Researcher: A lone tyrosine stands among the glutamates and greasy side chains of this site, on a GNAT family protein from Marispirochaeta aestuarii.

The target is: MIILEKFDQENIPQLLSWLEKSDAKFLLQFAGPRYKFPLNEEQLMESLKSKDYMLLKAIDTETRRIIGHCQFMRIDTKQSKASIGRILIDPEIRGNGFGLQLINEMKIYAKEELELSKIDLRVFDFNTSAFRCYLKAGFIETSVHENHIPEFNETWKSITMECDL

The starting minibinder is: SPHLFTYYGLRLAQILRRIARELIELLREYREEGLSREEFERQYADLRRRSIKSLRDFFAEAGAAFEKARREAEASGQ

Structure prediction before any mutation:
Amino acid sequence: MIILEKFDQENIPQLLSWLEKSDAKFLLQFAGPRYKFPLNEEQLMESLKSKDYMLLKAIDTETRRIIGHCQFMRIDTKQSKASIGRILIDPEIRGNGFGLQLINEMKIYAKEELELSKIDLRVFDFNTSAFRCYLKAGFIETSVHENHIPEFNETWKSITMECDL
Amino acid sequence: SPHLFTYYGLRLAQILRRIARELIELLREYREEGLSREEFERQYADLRRRSIKSLRDFFAEAGAAFEKARREAEASGQ
């Protein structure tokens, strides 16, 4: 089973090591508008200091190992909503059902720790495994957006998905 | 199972720490930052109501999870 705890500065080296093993399209999705390549400690420390973000580590309660990372963004306590993203499982254990467990644990954390009633996310249309995982977790598609990606000189479609809590 | 106890124990601890943190912050606002007694009482009543709901929802979920695990153990052991 997975539990979420606050991510801190000492966890940064492990996150960066996981990202080094990731392809360019994944890194661009992970970076989003907040981060720039190459991702570094300074950028992550800026997120840790920001009240708009909550960075979390995923811990396997059976092995006590850190197995993933995730973030809440644009936390709005007045409207009881936030966005989720930057969801990453240790590359060495991907495909073992931890992705769905992590998303479900984020829903619990959102409801119990942040007292939110709704969360949303964006996923690129080509990331079909993530999209299916969000559907299984109870997210529904609400809109589609086009994004110009200067790094590839391409236009990518992103899907906004929402989940009531 | 021992894994369920560990997991739900950790989740309960997180809920209780959140409630304590909110109460401590509310008390600090009242004692140190000029929050009126009337506003303190309103916010305390709200915190109490939300905390009771959170704990009820938690124990309902945990109880269902332990009952499911008990039924599954009985089915596999018999």

Modeller: Every structure and binding verdict here comes from computation rather than measurement. That tyrosine is the target's Tyr109, on a helix with Glu105, Ile108, Glu112 and Glu113. Glu115 follows in a loop, and nearby lie Met1, a strand from Ile2 to Leu4, and a loop bearing Thr61 and Glu62. The binder meets them mainly with its first helix. Each round edits the running best.

Researcher: Take threonine 6 to valine and tyrosine 7 to valine, in that helix. The threonine grazes the target's Thr61; the tyrosine rests against Met1 and Ile2 and hydrogen-bonds to Glu105. How does predicted binding respond?

Modeller: It falls steeply, with no reliable pose. Valine probably lacks the ring's reach and hydroxyl, though either edit could contribute.

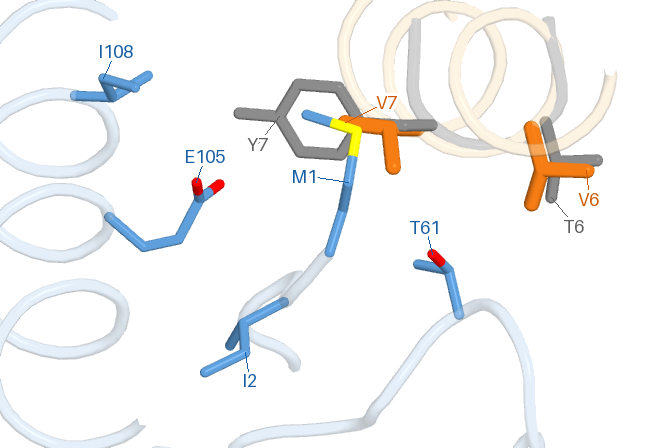
Tyrosine 7 to valine and threonine 6 to valine on the earlier pose near target Met1, Thr61 and Glu105, with old side chains gray, new ones orange and target residues blue. Each close-up shows one of several predicted models, with close polar atoms joined by dashes; only those that persist from model to model count as bonds in the text.

Researcher: Consider isoleucine 15 to alanine and, on the second helix, arginine 50 to asparagine. The isoleucine contacts the target's Glu112 and, through its backbone, Glu113; the arginine pairs with Glu115. Is predicted binding unaffected?

Modeller: No, it drops, and the placement is uncertain. Lost packing or a lost salt bridge could explain it.

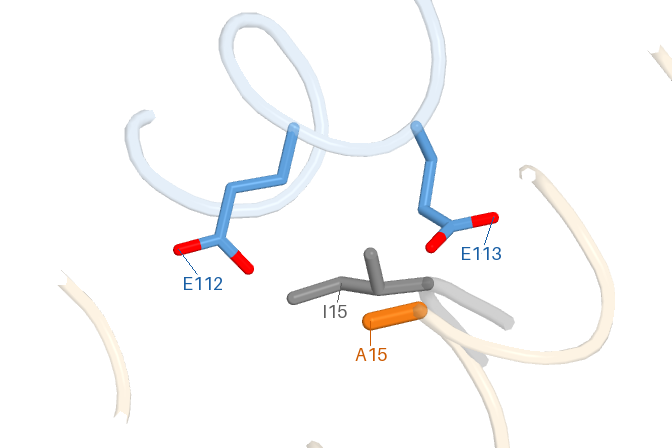
Isoleucine 15 to alanine beside target Glu112 and Glu113.

Researcher: Would glutamine 14 to phenylalanine with glutamate 22 to asparagine be a step backward? On the first helix, the glutamine touches the target's Ile3 and hydrogen-bonds to Leu4's backbone, while the glutamate sits near like-charged Glu115.

Modeller: More like standing still, by prediction, so neither is kept. The ring meets Ile3 without the backbone bond, the asparagine hydrogen-bonds to Glu115, and binder Arg50 stops packing there. Gains and losses may cancel.

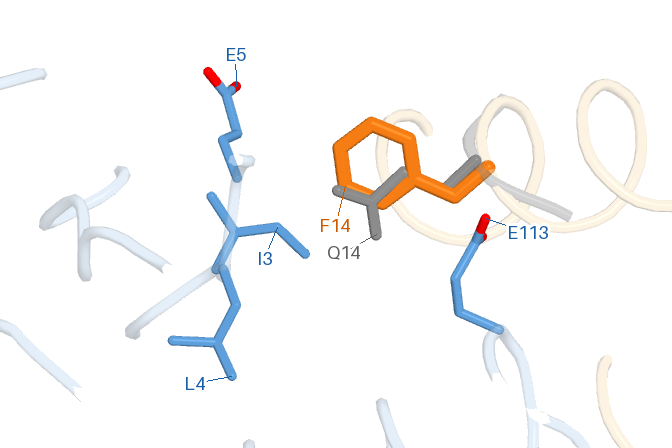
Glutamine 14 to phenylalanine near target Ile3 and Leu4.

Researcher: Now arginine 18 to histidine and arginine 50 to tyrosine. Both form salt bridges with the target's Glu115, and the former, on the first helix, also touches Glu113 and bonds to Glu112's backbone. Up, down or flat?

Modeller: Far down in the prediction, with no trustworthy pose. Largely neutral rings are presumably poor substitutes beside these acids.

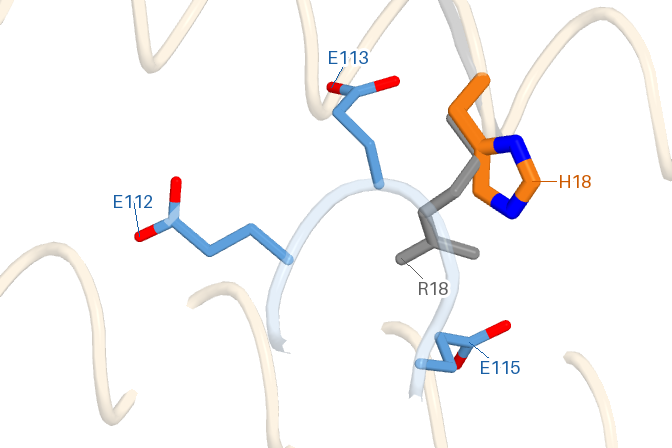
Arginine 18 to histidine on the earlier pose, near target Glu112, Glu113 and Glu115.

Researcher: How do glutamine 14 to tyrosine and arginine 18 to tryptophan, replacing the links to the target's Leu4 and Glu115, affect binding?

Modeller: It is predicted to fall sharply, and no convincing complex forms. An aromatic at 14 was tolerated earlier, so suspicion falls on losing the arginine.

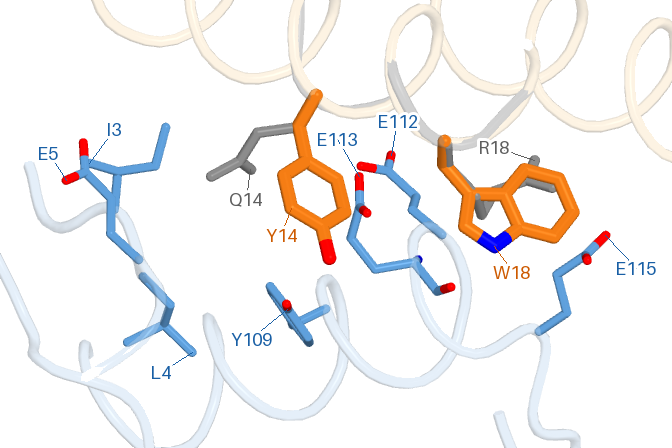
Glutamine 14 to tyrosine and arginine 18 to tryptophan on the earlier pose, near target Leu4, Glu112 and Glu115.

Researcher: Does tyrosine 7 to leucine with arginine 18 to histidine leave binding unchanged? They replace the partners of the target's Glu105 and Glu115.

Modeller: No, modelled binding drops heavily, without a dependable pose. Leucine is greasy but cannot hydrogen-bond, and histidine carries little charge; either may matter.

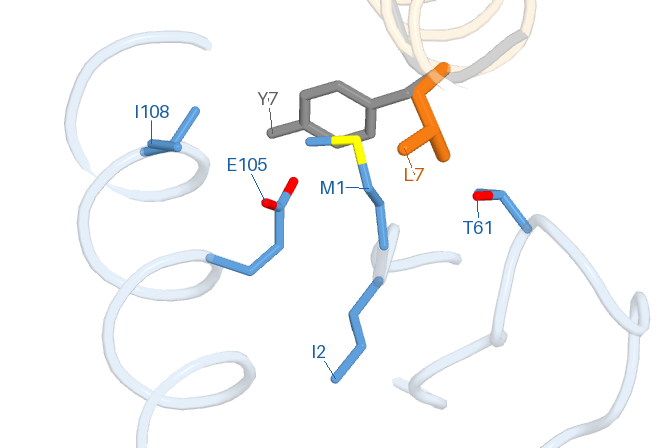
Tyrosine 7 to leucine on the earlier pose, near target Met1, Ile2 and Glu105.

Researcher: Would glutamate 22 to glutamine and, on the second helix, glutamate 61 to alanine set us back? These acids lie near the target's Glu115 and Glu112, respectively.

Modeller: No, they are a large predicted step forward and become the running best. The glutamine hydrogen-bonds to Glu115 and the alanine makes no lasting contact. Binder Tyr7 reaches Thr61, and Ser54 bonds to Glu112, though binder Asp57 nears that acid, Arg11 and Ile15 lose it, and Arg50 packs less on Glu115. Reduced repulsion is the likely cause, with the credit undivided.

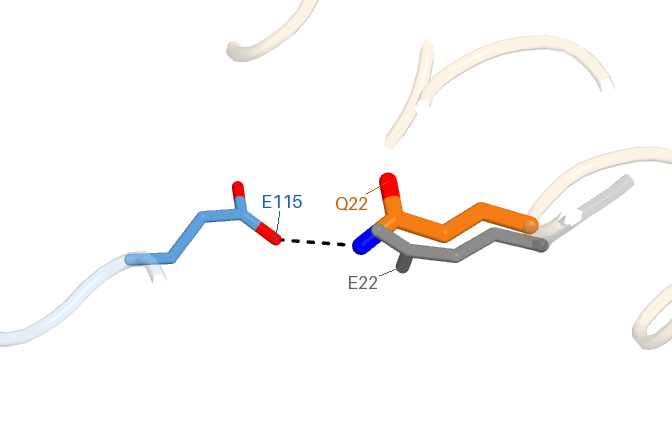
Glutamate 22 to glutamine beside target Glu115.

Researcher: Take arginine 11 to histidine and serine 54 to arginine. The first-helix arginine lies against the target's Ile3 and Ile108; the second-helix serine bonds to Glu112. Up, down or flat?

Modeller: Predicted binding is well down, the pose doubtful. Histidine may lack reach, or the new arginine may crowd the interface despite its suitable charge.

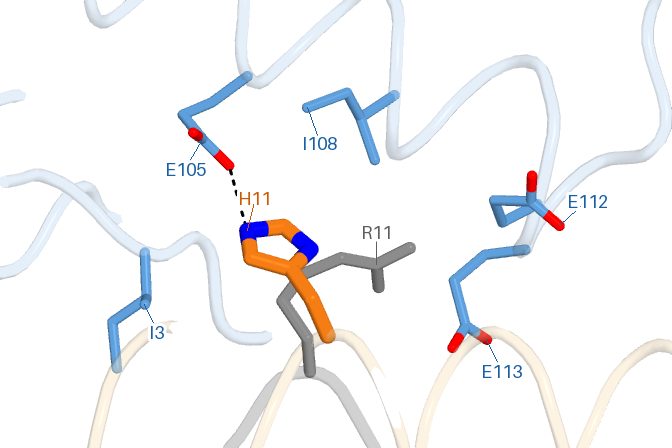
Arginine 11 to histidine near target Ile3, Ile108 and Glu112.

Researcher: What happens with histidine 3 to asparagine and arginine 18 to methionine? The histidine, in the opening loop, touches the target's Glu62; the arginine pairs with Glu115.

Modeller: Computed binding plunges, with no secure placement. Methionine is long and flexible but uncharged, suggesting that shape alone is insufficient at 18, though the loop edit could contribute.

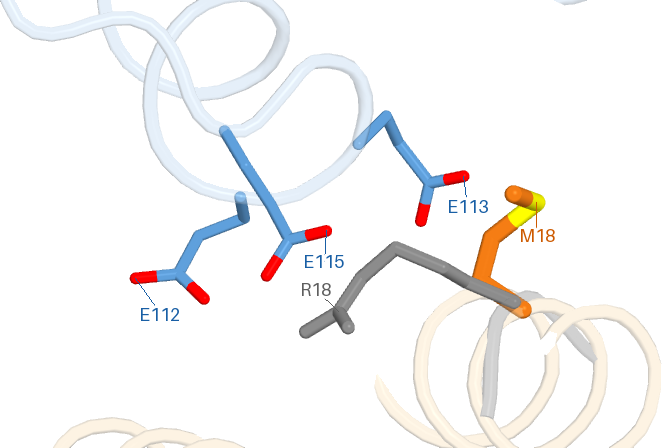
Arginine 18 to methionine on the earlier pose, near target Glu112, Glu113 and Glu115.

Researcher: Is binding indifferent to tyrosine 7 to valine with arginine 21 to lysine? The tyrosine spans the target's Met1, Ile2, Ile3, Thr61 and Glu105; the arginine, on the same helix, brushes Glu113.

Modeller: No, it is predicted to drop greatly, and the pose is unreliable. Lysine preserves the charge, making the missing ring the likelier cause.

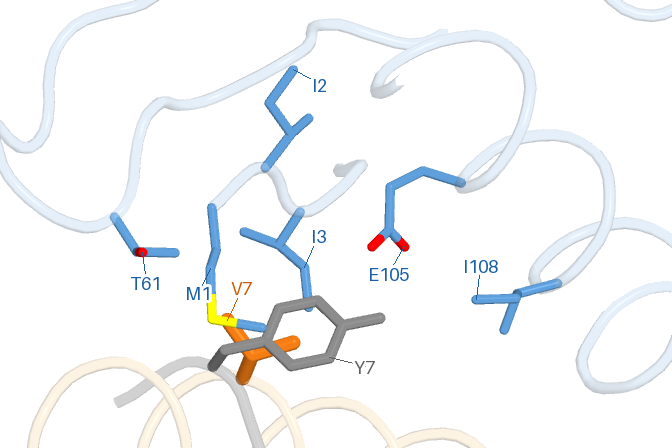
Tyrosine 7 to valine near target Met1, Ile3, Thr61 and Glu105.

Researcher: Would glutamine 14 to leucine and arginine 18 to phenylalanine, replacing the bonds to the target's Leu4, Glu112 and Glu115, be a step backward?

Modeller: Yes, a big one in the model, with no credible pose. Neither side chain can donate hydrogen bonds, which this acidic patch appears to need.

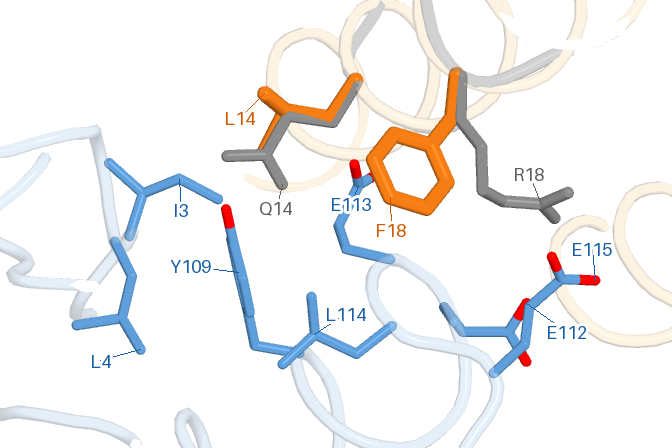
Glutamine 14 to leucine and arginine 18 to phenylalanine on the earlier pose, near target Leu4, Glu112 and Glu115.

Researcher: Consider leucine 4 to aspartate and glutamine 14 to arginine. The loop leucine leans on the target's Met1; the glutamine contacts Ile3 and Leu4. Up, down or flat?

Modeller: Up, by prediction, giving a new running best. The aspartate only skims Met1. The arginine keeps the Leu4 backbone bond, lies against Tyr109 and forms a salt bridge with Glu112. Binder Arg11 and Ile15 regain Glu112 as Ser54 and Asp57 leave it, though Arg11 loses Ile3 and Arg21 nears the target's Lys6. The added charge pairing plausibly helps, but neither edit is isolated.

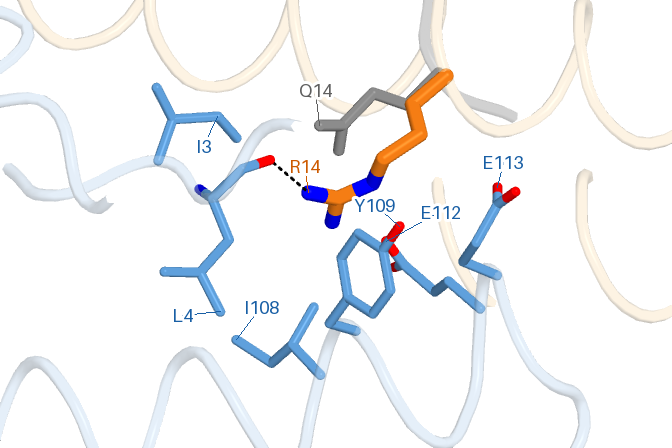
Glutamine 14 to arginine among target Leu4, Tyr109 and Glu112.

Researcher: How does binding fare with arginine 11 to glutamine and arginine 14 to alanine? Both pair with the target's Glu112, and they rest on Ile108 and Tyr109, respectively.

Modeller: It is predicted to fall a long way, with no settled pose, probably because Glu112 loses its positive partners.

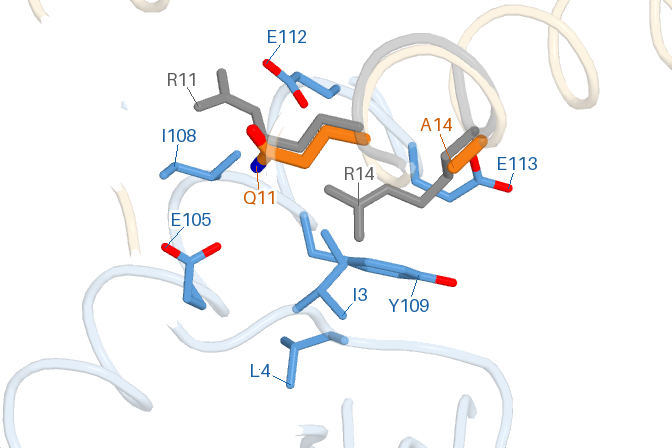
Arginine 11 to glutamine and arginine 14 to alanine on the earlier pose, near target Ile108, Tyr109 and Glu112.

Researcher: Do histidine 3 to phenylalanine and arginine 37 to glutamate leave binding as it is? The histidine touches the target's Glu62; the second-helix arginine has no regular partner.

Modeller: No, predicted binding rises, and this becomes the running best. Neither new residue holds a contact, so the cause is unclear. The loop may settle differently: binder Asp4 bonds to Met1's backbone, Thr6 meets Thr61, and Arg21 leaves the target's Lys6.

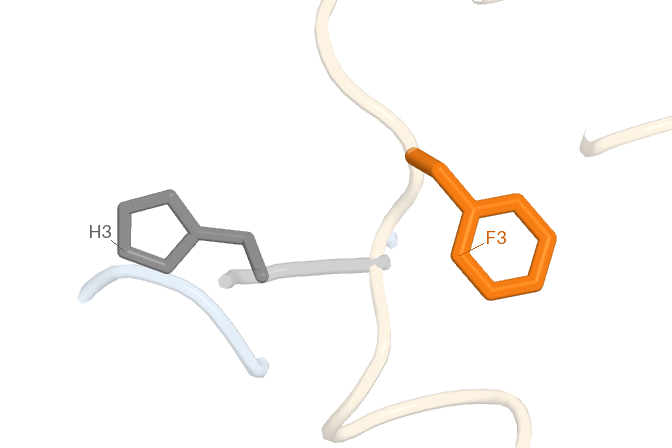
Histidine 3 to phenylalanine, with the old binder laid onto the new pose and no target residue close enough to draw.

Researcher: Would phenylalanine 66 to tyrosine and glutamate 67 to leucine be a setback? Both sit on the second helix, clear of the target.

Modeller: The prediction stands about still, so they are not kept. Both remain out of contact, which probably explains it.

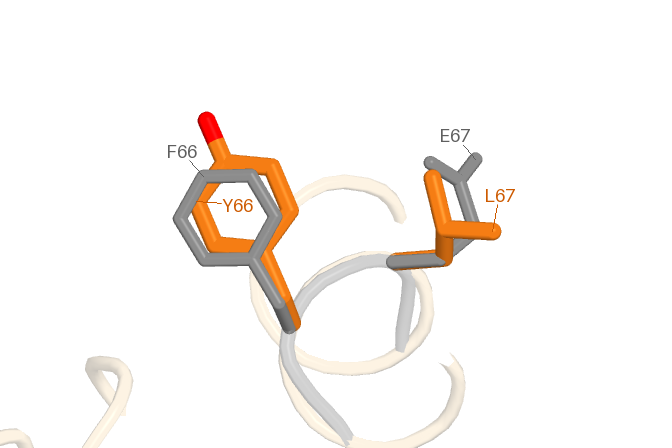
Phenylalanine 66 to tyrosine and glutamate 67 to leucine, with no target residue close enough to draw.

Researcher: Take arginine 11 to tyrosine and isoleucine 15 to leucine. Both contact the target's Glu112, the arginine also Ile108. Up, down or flat?

Modeller: Steeply down in the model, with the pose in doubt. Tyrosine cannot form the salt bridge, and leucine's different branching may also fit poorly.

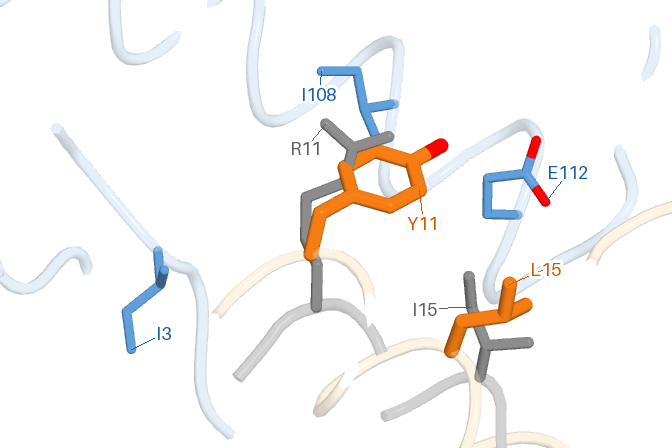
Arginine 11 to tyrosine and isoleucine 15 to leucine near target Ile108 and Glu112.

Researcher: Which design comes out best overall?

Modeller: The one carrying Phe3, Asp4, Arg14, Gln22, Glu37 and Ala61, predicted to bind far better than the start, with a confidently modelled interface.

Its sequence is: SPFDFTYYGLRLARILRRIARQLIELLREYREEGLSEEEFERQYADLRRRSIKSLRDFFAAAGAAFEKARREAEASGQ

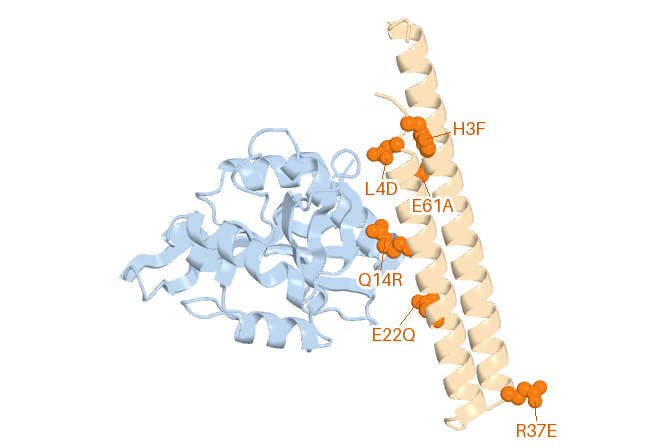
The final complex, with the target pale blue, the binder pale orange and side chains that differ from the start as orange spheres.

Researcher: What does this target want from a binder?

Modeller: The predictions favor long, positive side chains facing its glutamates: binder Arg11 and Arg14 at Glu112, Arg18 and Arg50 at Glu115, and Arg21 at Glu113. They also favor Tyr7, covering the target's first residues while bonding to Glu105, supported by greasy binder Leu10 on Ile3 and Ile15 on Glu112. Neutral residues suit binder positions 22 and 61. Avoid acids facing Glu112 or Glu115, smaller aliphatics at 7, and uncharged replacements at 11 or 18. Since the edits come in pairs, each preference remains an inference.